A nanobody against a DUF86 domain-containing protein

A methionine sits on one of the helices of the target, a DUF86 domain-containing protein, with oily side chains for neighbors and glutamines and arginines close by. This is the site facing our binder, a nanobody. Every structure and every verdict on binding here comes from computation, not measurement.

The target sequence is: MSSEGLQGYLDRMHEAASDVSKFIEGMEKDAFLKDVIMQRAIGMSLLMVGEVATRIIEVYPEFVEEHSELQWRQIRGMRNRIAHGYFDIDLGLVWDTAKKAIPDLLDKLYLIRHWQAEGE

The starting nanobody is: QVQLQESGGGLVQAGGSLRLSCAASGGTSIIAIMAWFRQAPGKAREFAAGIRITDGSTDYEDSVKGRFTISRDNAKNTMYLQMNSLKPEDTAVYYCAARSLLELVDSFDEDDLDYWGKGTQVTVSS

This is the structural model for those sequences.
């Protein structure tokens, strides 16, 4: 019962990814690189995205195989990289991920979430 | 999904030049690096040149340094490899490769590249 099922995990992943976009809205890269609080907020949100993706991989491997348009291995790799040593990560890469990769992920999550809801 | 397509390979005399192109499509905004690898007959595939999309910095394998120039056209999502002063030992299949921003790594290690083209043959006759 503690499991919310696949739709619940997808919703949590979407929420964490959406938070990244909300947090950096209107921010410039130079401001981000100087804002330790925002750096940590983005880092934690990216970690949460990766953590939920890792759980989906573990619990719903057939779904992951069916939806290869999401970069599951890379998202899990992101989680592992952050957890292992966030302070060693190039903050420019964190910024570019938040500004460029997360919107792409949100678009894909939107399509998958609507497909899953209709497929049941 | 990111797709990479090489073009520009062919047969050229030693001392000649070729320009390889790698067109990227399908979500290219998530690419952190692009690179060229090459595989000569009977040899392992090896790094030749790479470019980091985030800052434009480049890196080259020692044997091509000064002869090869990697560049990109962000508007066309196309990477180029200008190969000058070609030698017979440059004969190889040249592969375009790319790495996602999502892993938060900008390494050119072959095992870390996510996307690969099918390759284009370059043959340098003596």
């Amino acid at each position: 019962m503690s499991s919310e099922g696949l739709q619940g995990y997808l919703d949590r992943m979407h929420e964490a990814a959406s938070d990244v976009s909300k947090f950096i809205e209107g921010m410039e890269k130079d401001a981000f690189l100087k804002d330790v609080i925002m750096q940590r907020a983005i880092g934690m949100s990216l970690l949460m995205v990766g953590e939920v993706a890792t759980r989906i991989i573990e619990v719903y491997p057939e779904f992951v195989e069916e939806h290869s348009e999401l970069q599951w291995r890379q998202i899990r790799g992101m989680r592992n990289r952050i957890a292992h040593g966030y302070f060693d990560i190039d903050l420019g890469l964190v910024w570019d991920t938040a500004k460029k990769a997360i919107p792409d992920l949100l678009d894909k999550l939107y399509l998958i979430r609507h497909w899953q809801a209709e497929g049941e | 999904q990111v797709q990479l397509q090489e073009s520009g390979g062919g047969l050229v005399q030693a001392g000649g030049s070729l320009r390889l192109s790698c067109a990227a499509s399908g979500g290219t905004s998530i690419i952190a690096i692009m690179a060229w690898f090459r595989q000569a007959p009977g040899k392992a595939r090896e790094f030749a040149a790479g470019i980091r999309i985030t800052d434009g910095s480049t890196d080259y394998e020692d044997s091509v340094k000064g002869r090869f120039t990697i560049s990109r056209d962000n508007a066309k999502n196309t990477m180029y490899l200008q190969m000058n002063s070609l030698k017979p030992e440059d004969t190889a299949v040249y592969y375009c490769a790319a790495r996602s921003l999502l892993e938060l790594v900008d390494s050119f290690d072959e095992d870390d590249l996510d996307y690969w083209g099918k390759g284009t043959q370059v043959t340098v006759s003596s």

Residues are numbered sequentially along each chain, not by an antibody scheme. The binder reaches the site mainly through its CDR3 loop, with smaller contacts from CDR1 and CDR2. Each mutant changes the binder and is compared with the running best, initially the starting design.

What does L101W do in CDR3? It is predicted to weaken binding. The leucine lies against target D96 and K100, and its backbone hydrogen-bonds to T97. With tryptophan there is no reliable pose, perhaps because the broad ring fits this surface poorly.

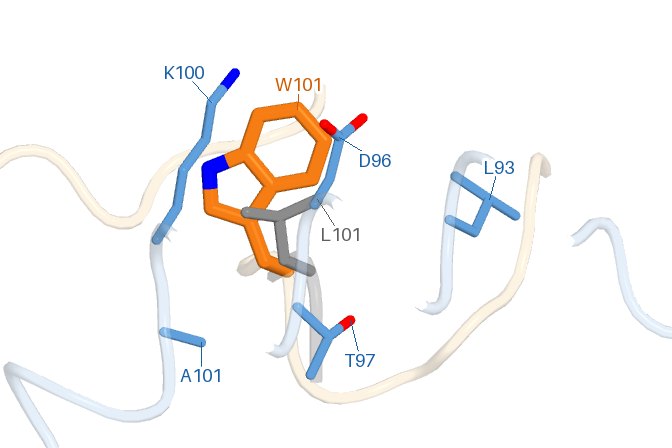
L101W near target D96, T97 and K100, with the old side chain gray, the new one orange and target residues blue. The close-ups each come from a single predicted structure, whose polar contacts are dashed; a bond that most other predictions lack is treated as absent in the text.

What about L101E with L102D? Computed binding goes down sharply, and the binder cannot be placed with confidence. Binder L102 normally rests on target Q71, Q74 and A101. Burying carboxylates where leucines sat probably costs too much lost hydration, though the blame cannot be divided between them.

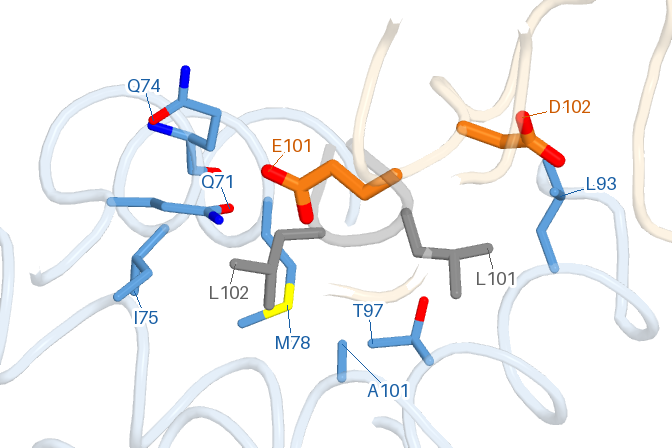
L101E and L102D laid onto the earlier pose, near target Q71, Q74, T97 and A101.

How do L104P and D114P fare together in CDR3? They are predicted to be severely damaging, leaving the pose uncertain. Binder L104 nestles among target M78, I82, I89, L93, V94 and T97, while D114 forms a salt bridge with R73 and a hydrogen bond with Q74. Prolines would give up these interactions and might also distort the loop.

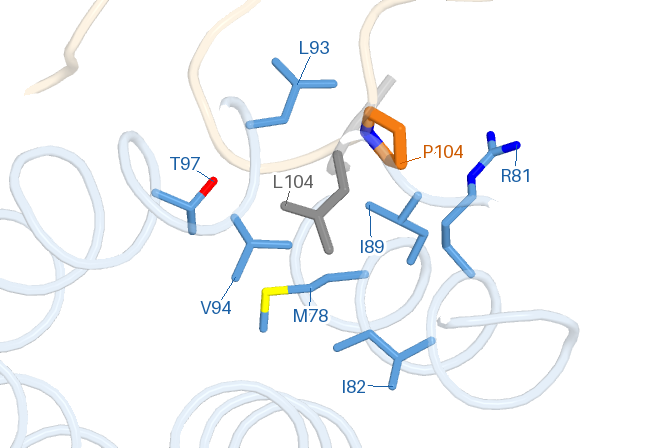
L104P laid onto the earlier pose, among target M78, I82, I89 and L93.

What follows from I30L in CDR1 and V105I in CDR3? The pair is predicted to be neutral, so the running best stands. Binder residue 30 keeps target A101 and D104 but loses Q71, and residue 105 still leans on R81. Similar oily side chains seem to serve about equally here.

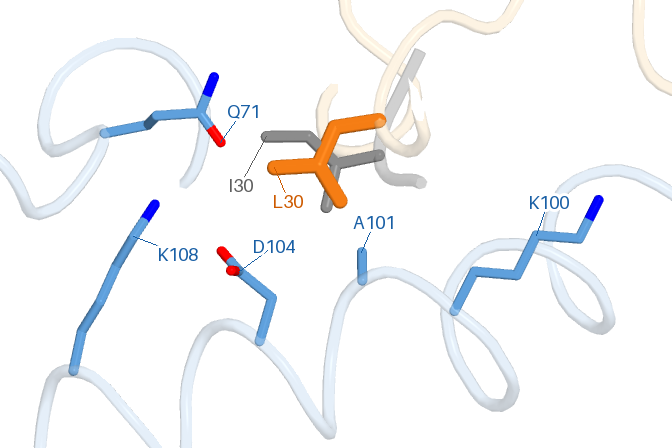
I30L near target Q71, A101 and D104.

And L101T with L104I? This mutant is predicted to bind far worse and has no dependable pose. Both new side chains branch right beside the backbone, which may spoil the leucines' fit against target T97 and its neighbors. Either change could be responsible.

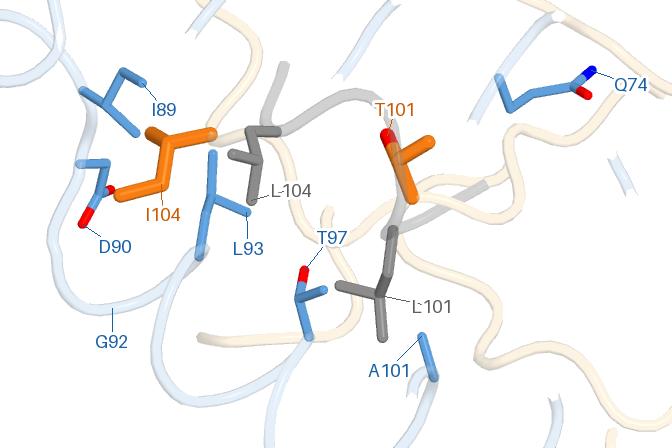
L101T and L104I laid onto the earlier pose, near target I89, L93 and T97.

What happens with S29A in CDR1? It is predicted to be tolerated, with no gain to carry forward. The serine only grazes target K100 and the alanine makes no lasting contact, so little seems to be at stake.

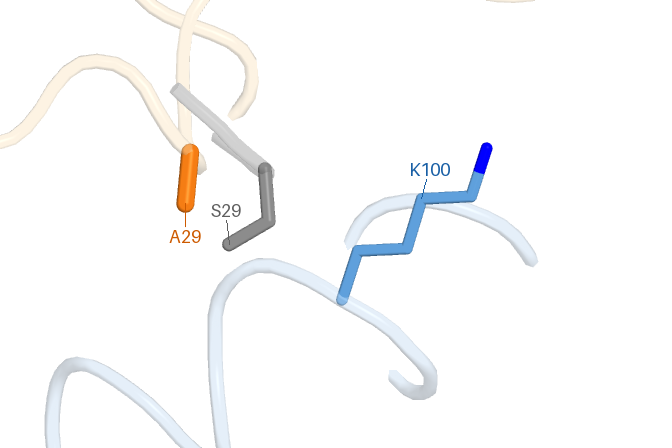
S29A near target K100.

Where does S100T with L104P lead? Computed binding drops steeply, and no convincing pose remains. Binder S100 hydrogen-bonds to target Q71 and touches Q74. Threonine retains a hydroxyl, so suspicion falls on replacing the well-enclosed L104, although neither change is tested alone.

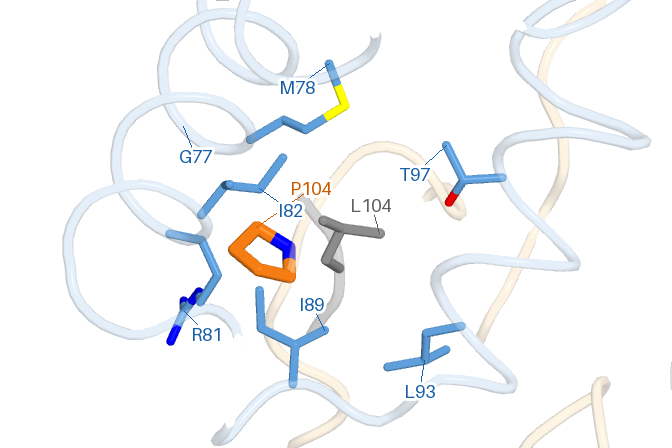
L104P laid onto the earlier pose, near target M78, I82, I89 and L93.

What of T54D in CDR2 with V105G? The combination is predicted to be highly deleterious, with no trustworthy pose. Binder T54 touches target D96, so an aspartate could be repelled. Glycine also removes the side chain resting on R81 and may loosen CDR3.

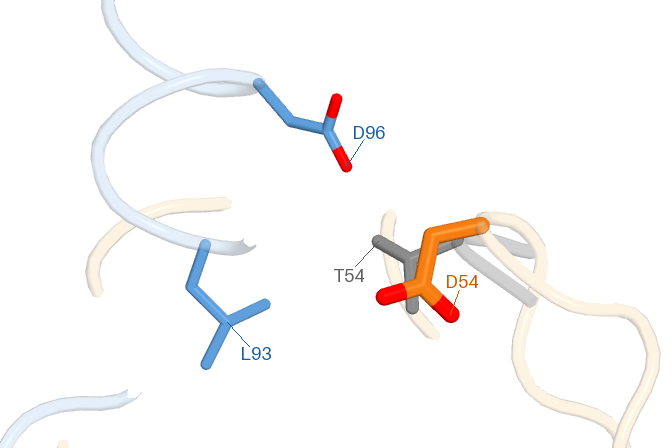
T54D laid onto the earlier pose, near target L93 and D96.

How does I30T do alongside R99E in CDR3? The pair is predicted to strengthen binding and becomes the running best. Binder R99 sat near the likewise positive target R81, whereas E99 just brushes Q74. T30 keeps only the A101 contact, and binder D114 stops packing against Q74. With contacts thinning, relief of charge repulsion is a plausible explanation, but the changes are not separated.

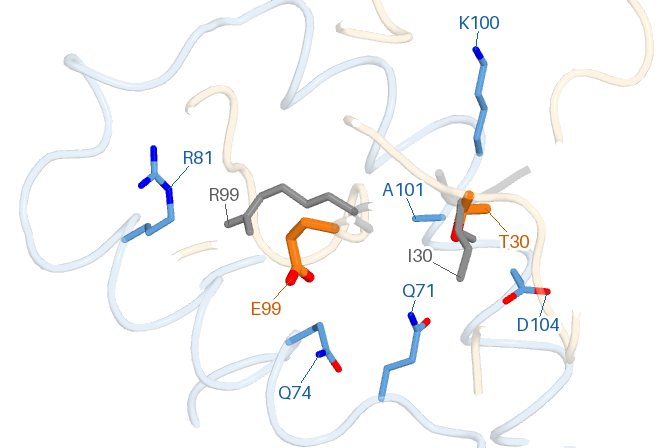
I30T and R99E near target Q71, Q74, R81 and A101.

What does L102F bring? It is predicted to be advantageous and is carried forward. In the running best, the leucine touches target Q71 and A101. Phenylalanine keeps these and reaches Q74, I75, M78, T97 and L105, suggesting that its ring fills a largely nonpolar pocket the leucine left partly empty. Elsewhere, binder T30 gains a hydrogen bond to Q71, and L104 loses touch with T97.

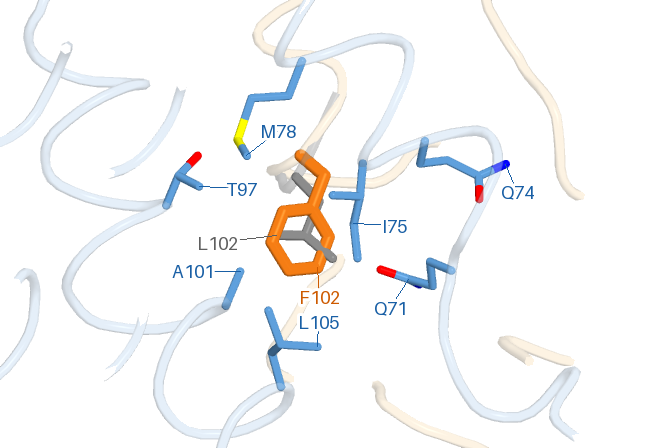
L102F among target Q71, I75, M78, A101 and L105.

And S100M with E103Y? Computed binding goes up, making this mutant the running best. Binder M100 trades the serine's hydrogen bond for packing against target Q71 and stays on Q74. Y103 gives up the glutamate's salt bridge, by now with R81, but keeps the backbone hydrogen bond to that residue, hydrogen-bonds to R73 and lies over Q74 and G77. Binder E99 also gains a hydrogen bond to Q74, and F102 reaches I102. Glycine leaves room on a helix for a ring, which may help, but the credit belongs to the pair.

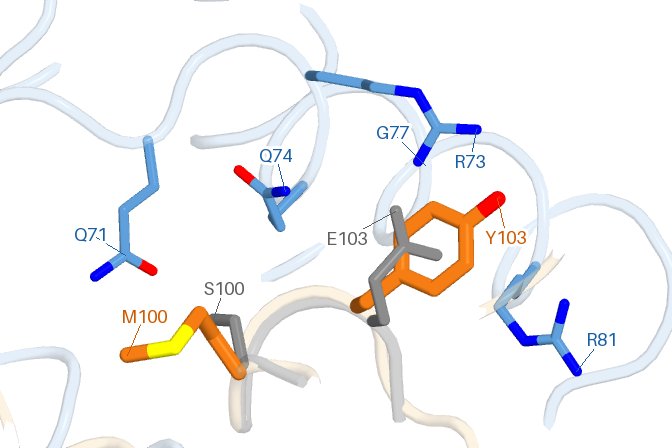
S100M and E103Y near target Q71, R73, Q74, G77 and R81.

What is the effect of E99D? It is predicted to weaken binding greatly, and the pose becomes unreliable. Aspartate has the same charge but is one carbon shorter, so it may fail to reach target Q74. That contact alone hardly explains so large a loss, but negative charge is evidently not enough.

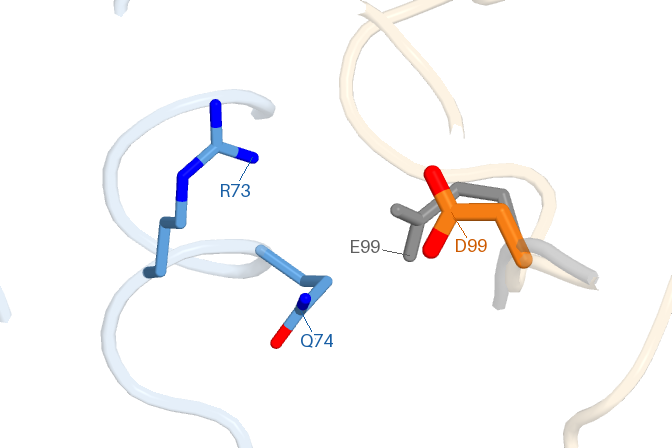
E99D laid onto the earlier pose, near target R73 and Q74.

How about L101G with F102W? This mutant is predicted to bind much worse. The pose shifts, and binder G101 keeps only its backbone hydrogen bond to target T97. W102 lies on D96, K100 and A101, roughly where L101 was, and no longer touches I75, M78 or L105. New contacts between binder T54 and target D90 do not compensate. The tryptophan may be too large for the pocket, or the glycine may let the loop slip.

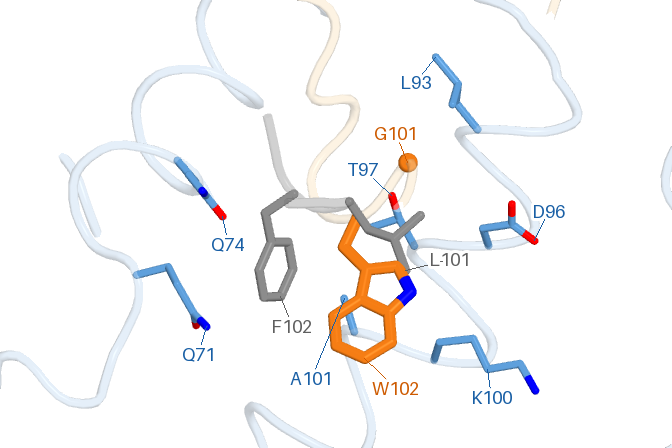
L101G and F102W near target D96, T97, K100 and A101.

What comes of D106N and Y115M in CDR3? Together they are predicted to be neutral, and the running best is unchanged. Binder N106 replaces a like-charge encounter with target D90 by a hydrogen bond and touches L93, while M115 loses the tyrosine's hydrogen bond and packing with Q74. A gain and a loss may cancel, or both may be small.

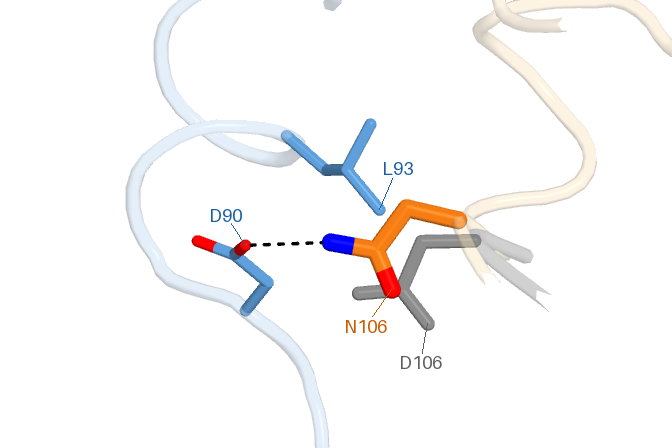
D106N near target D90 and L93.

What do F102E and D114E do? They are predicted to be very damaging, and no credible pose emerges. Glutamate at binder position 102 offers a charge to the oily pocket around target I75 and M78, which seems the likelier cause. Lengthening D114 could also disturb its bonds to R73 and Q74.

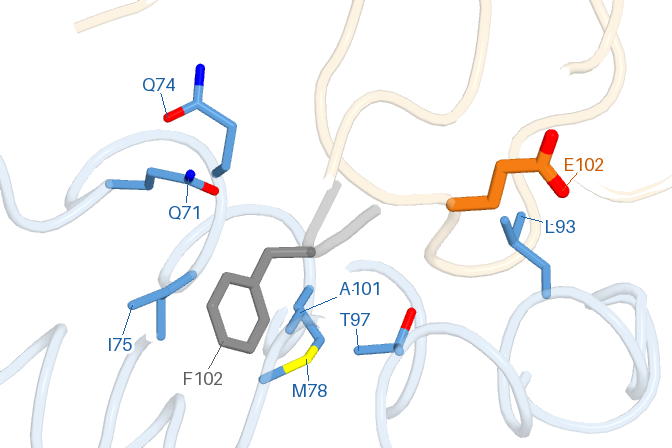
F102E laid onto the earlier pose, near target I75, M78 and A101.

The best design overall carries I30T, R99E, S100M, L102F and E103Y. It is predicted to bind far better than the start, with a confidently modelled interface.

Its sequence is: QVQLQESGGGLVQAGGSLRLSCAASGGTSTIAIMAWFRQAPGKAREFAAGIRITDGSTDYEDSVKGRFTISRDNAKNTMYLQMNSLKPEDTAVYYCAAEMLFYLVDSFDEDDLDYWGKGTQVTVSS

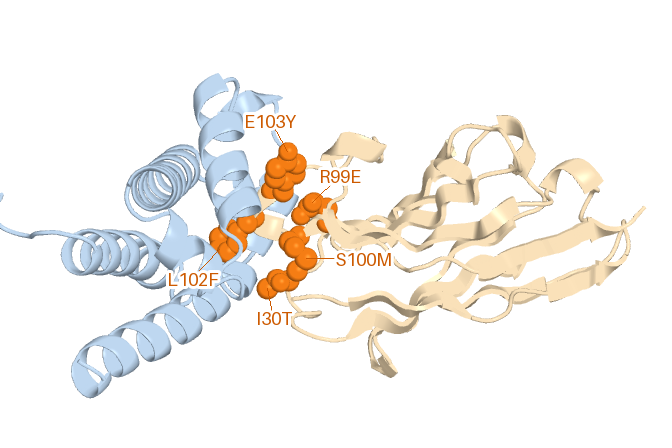
The whole final complex, with the target pale blue, the binder pale orange and side chains that differ from the start as orange spheres.

For this target, the predictions favor a hydrophobic core in CDR3: leucine at 101 against target D96, T97 and K100, phenylalanine at 102 beside I75, M78 and L105, and leucine at 104 among M78, I82, I89 and L93. Around it they favor glutamate at 99 reaching Q74, methionine at 100 on Q71, tyrosine at 103 over G77 and aspartate at 114 paired with R73. Binder positions 29, 30, 106 and 115 appear more forgiving. They argue against tryptophan at 101 and aspartate at 99 and, on the evidence of paired changes, against acids in the core, proline or glycine in this loop, and isoleucine, threonine or tryptophan in place of the core side chains.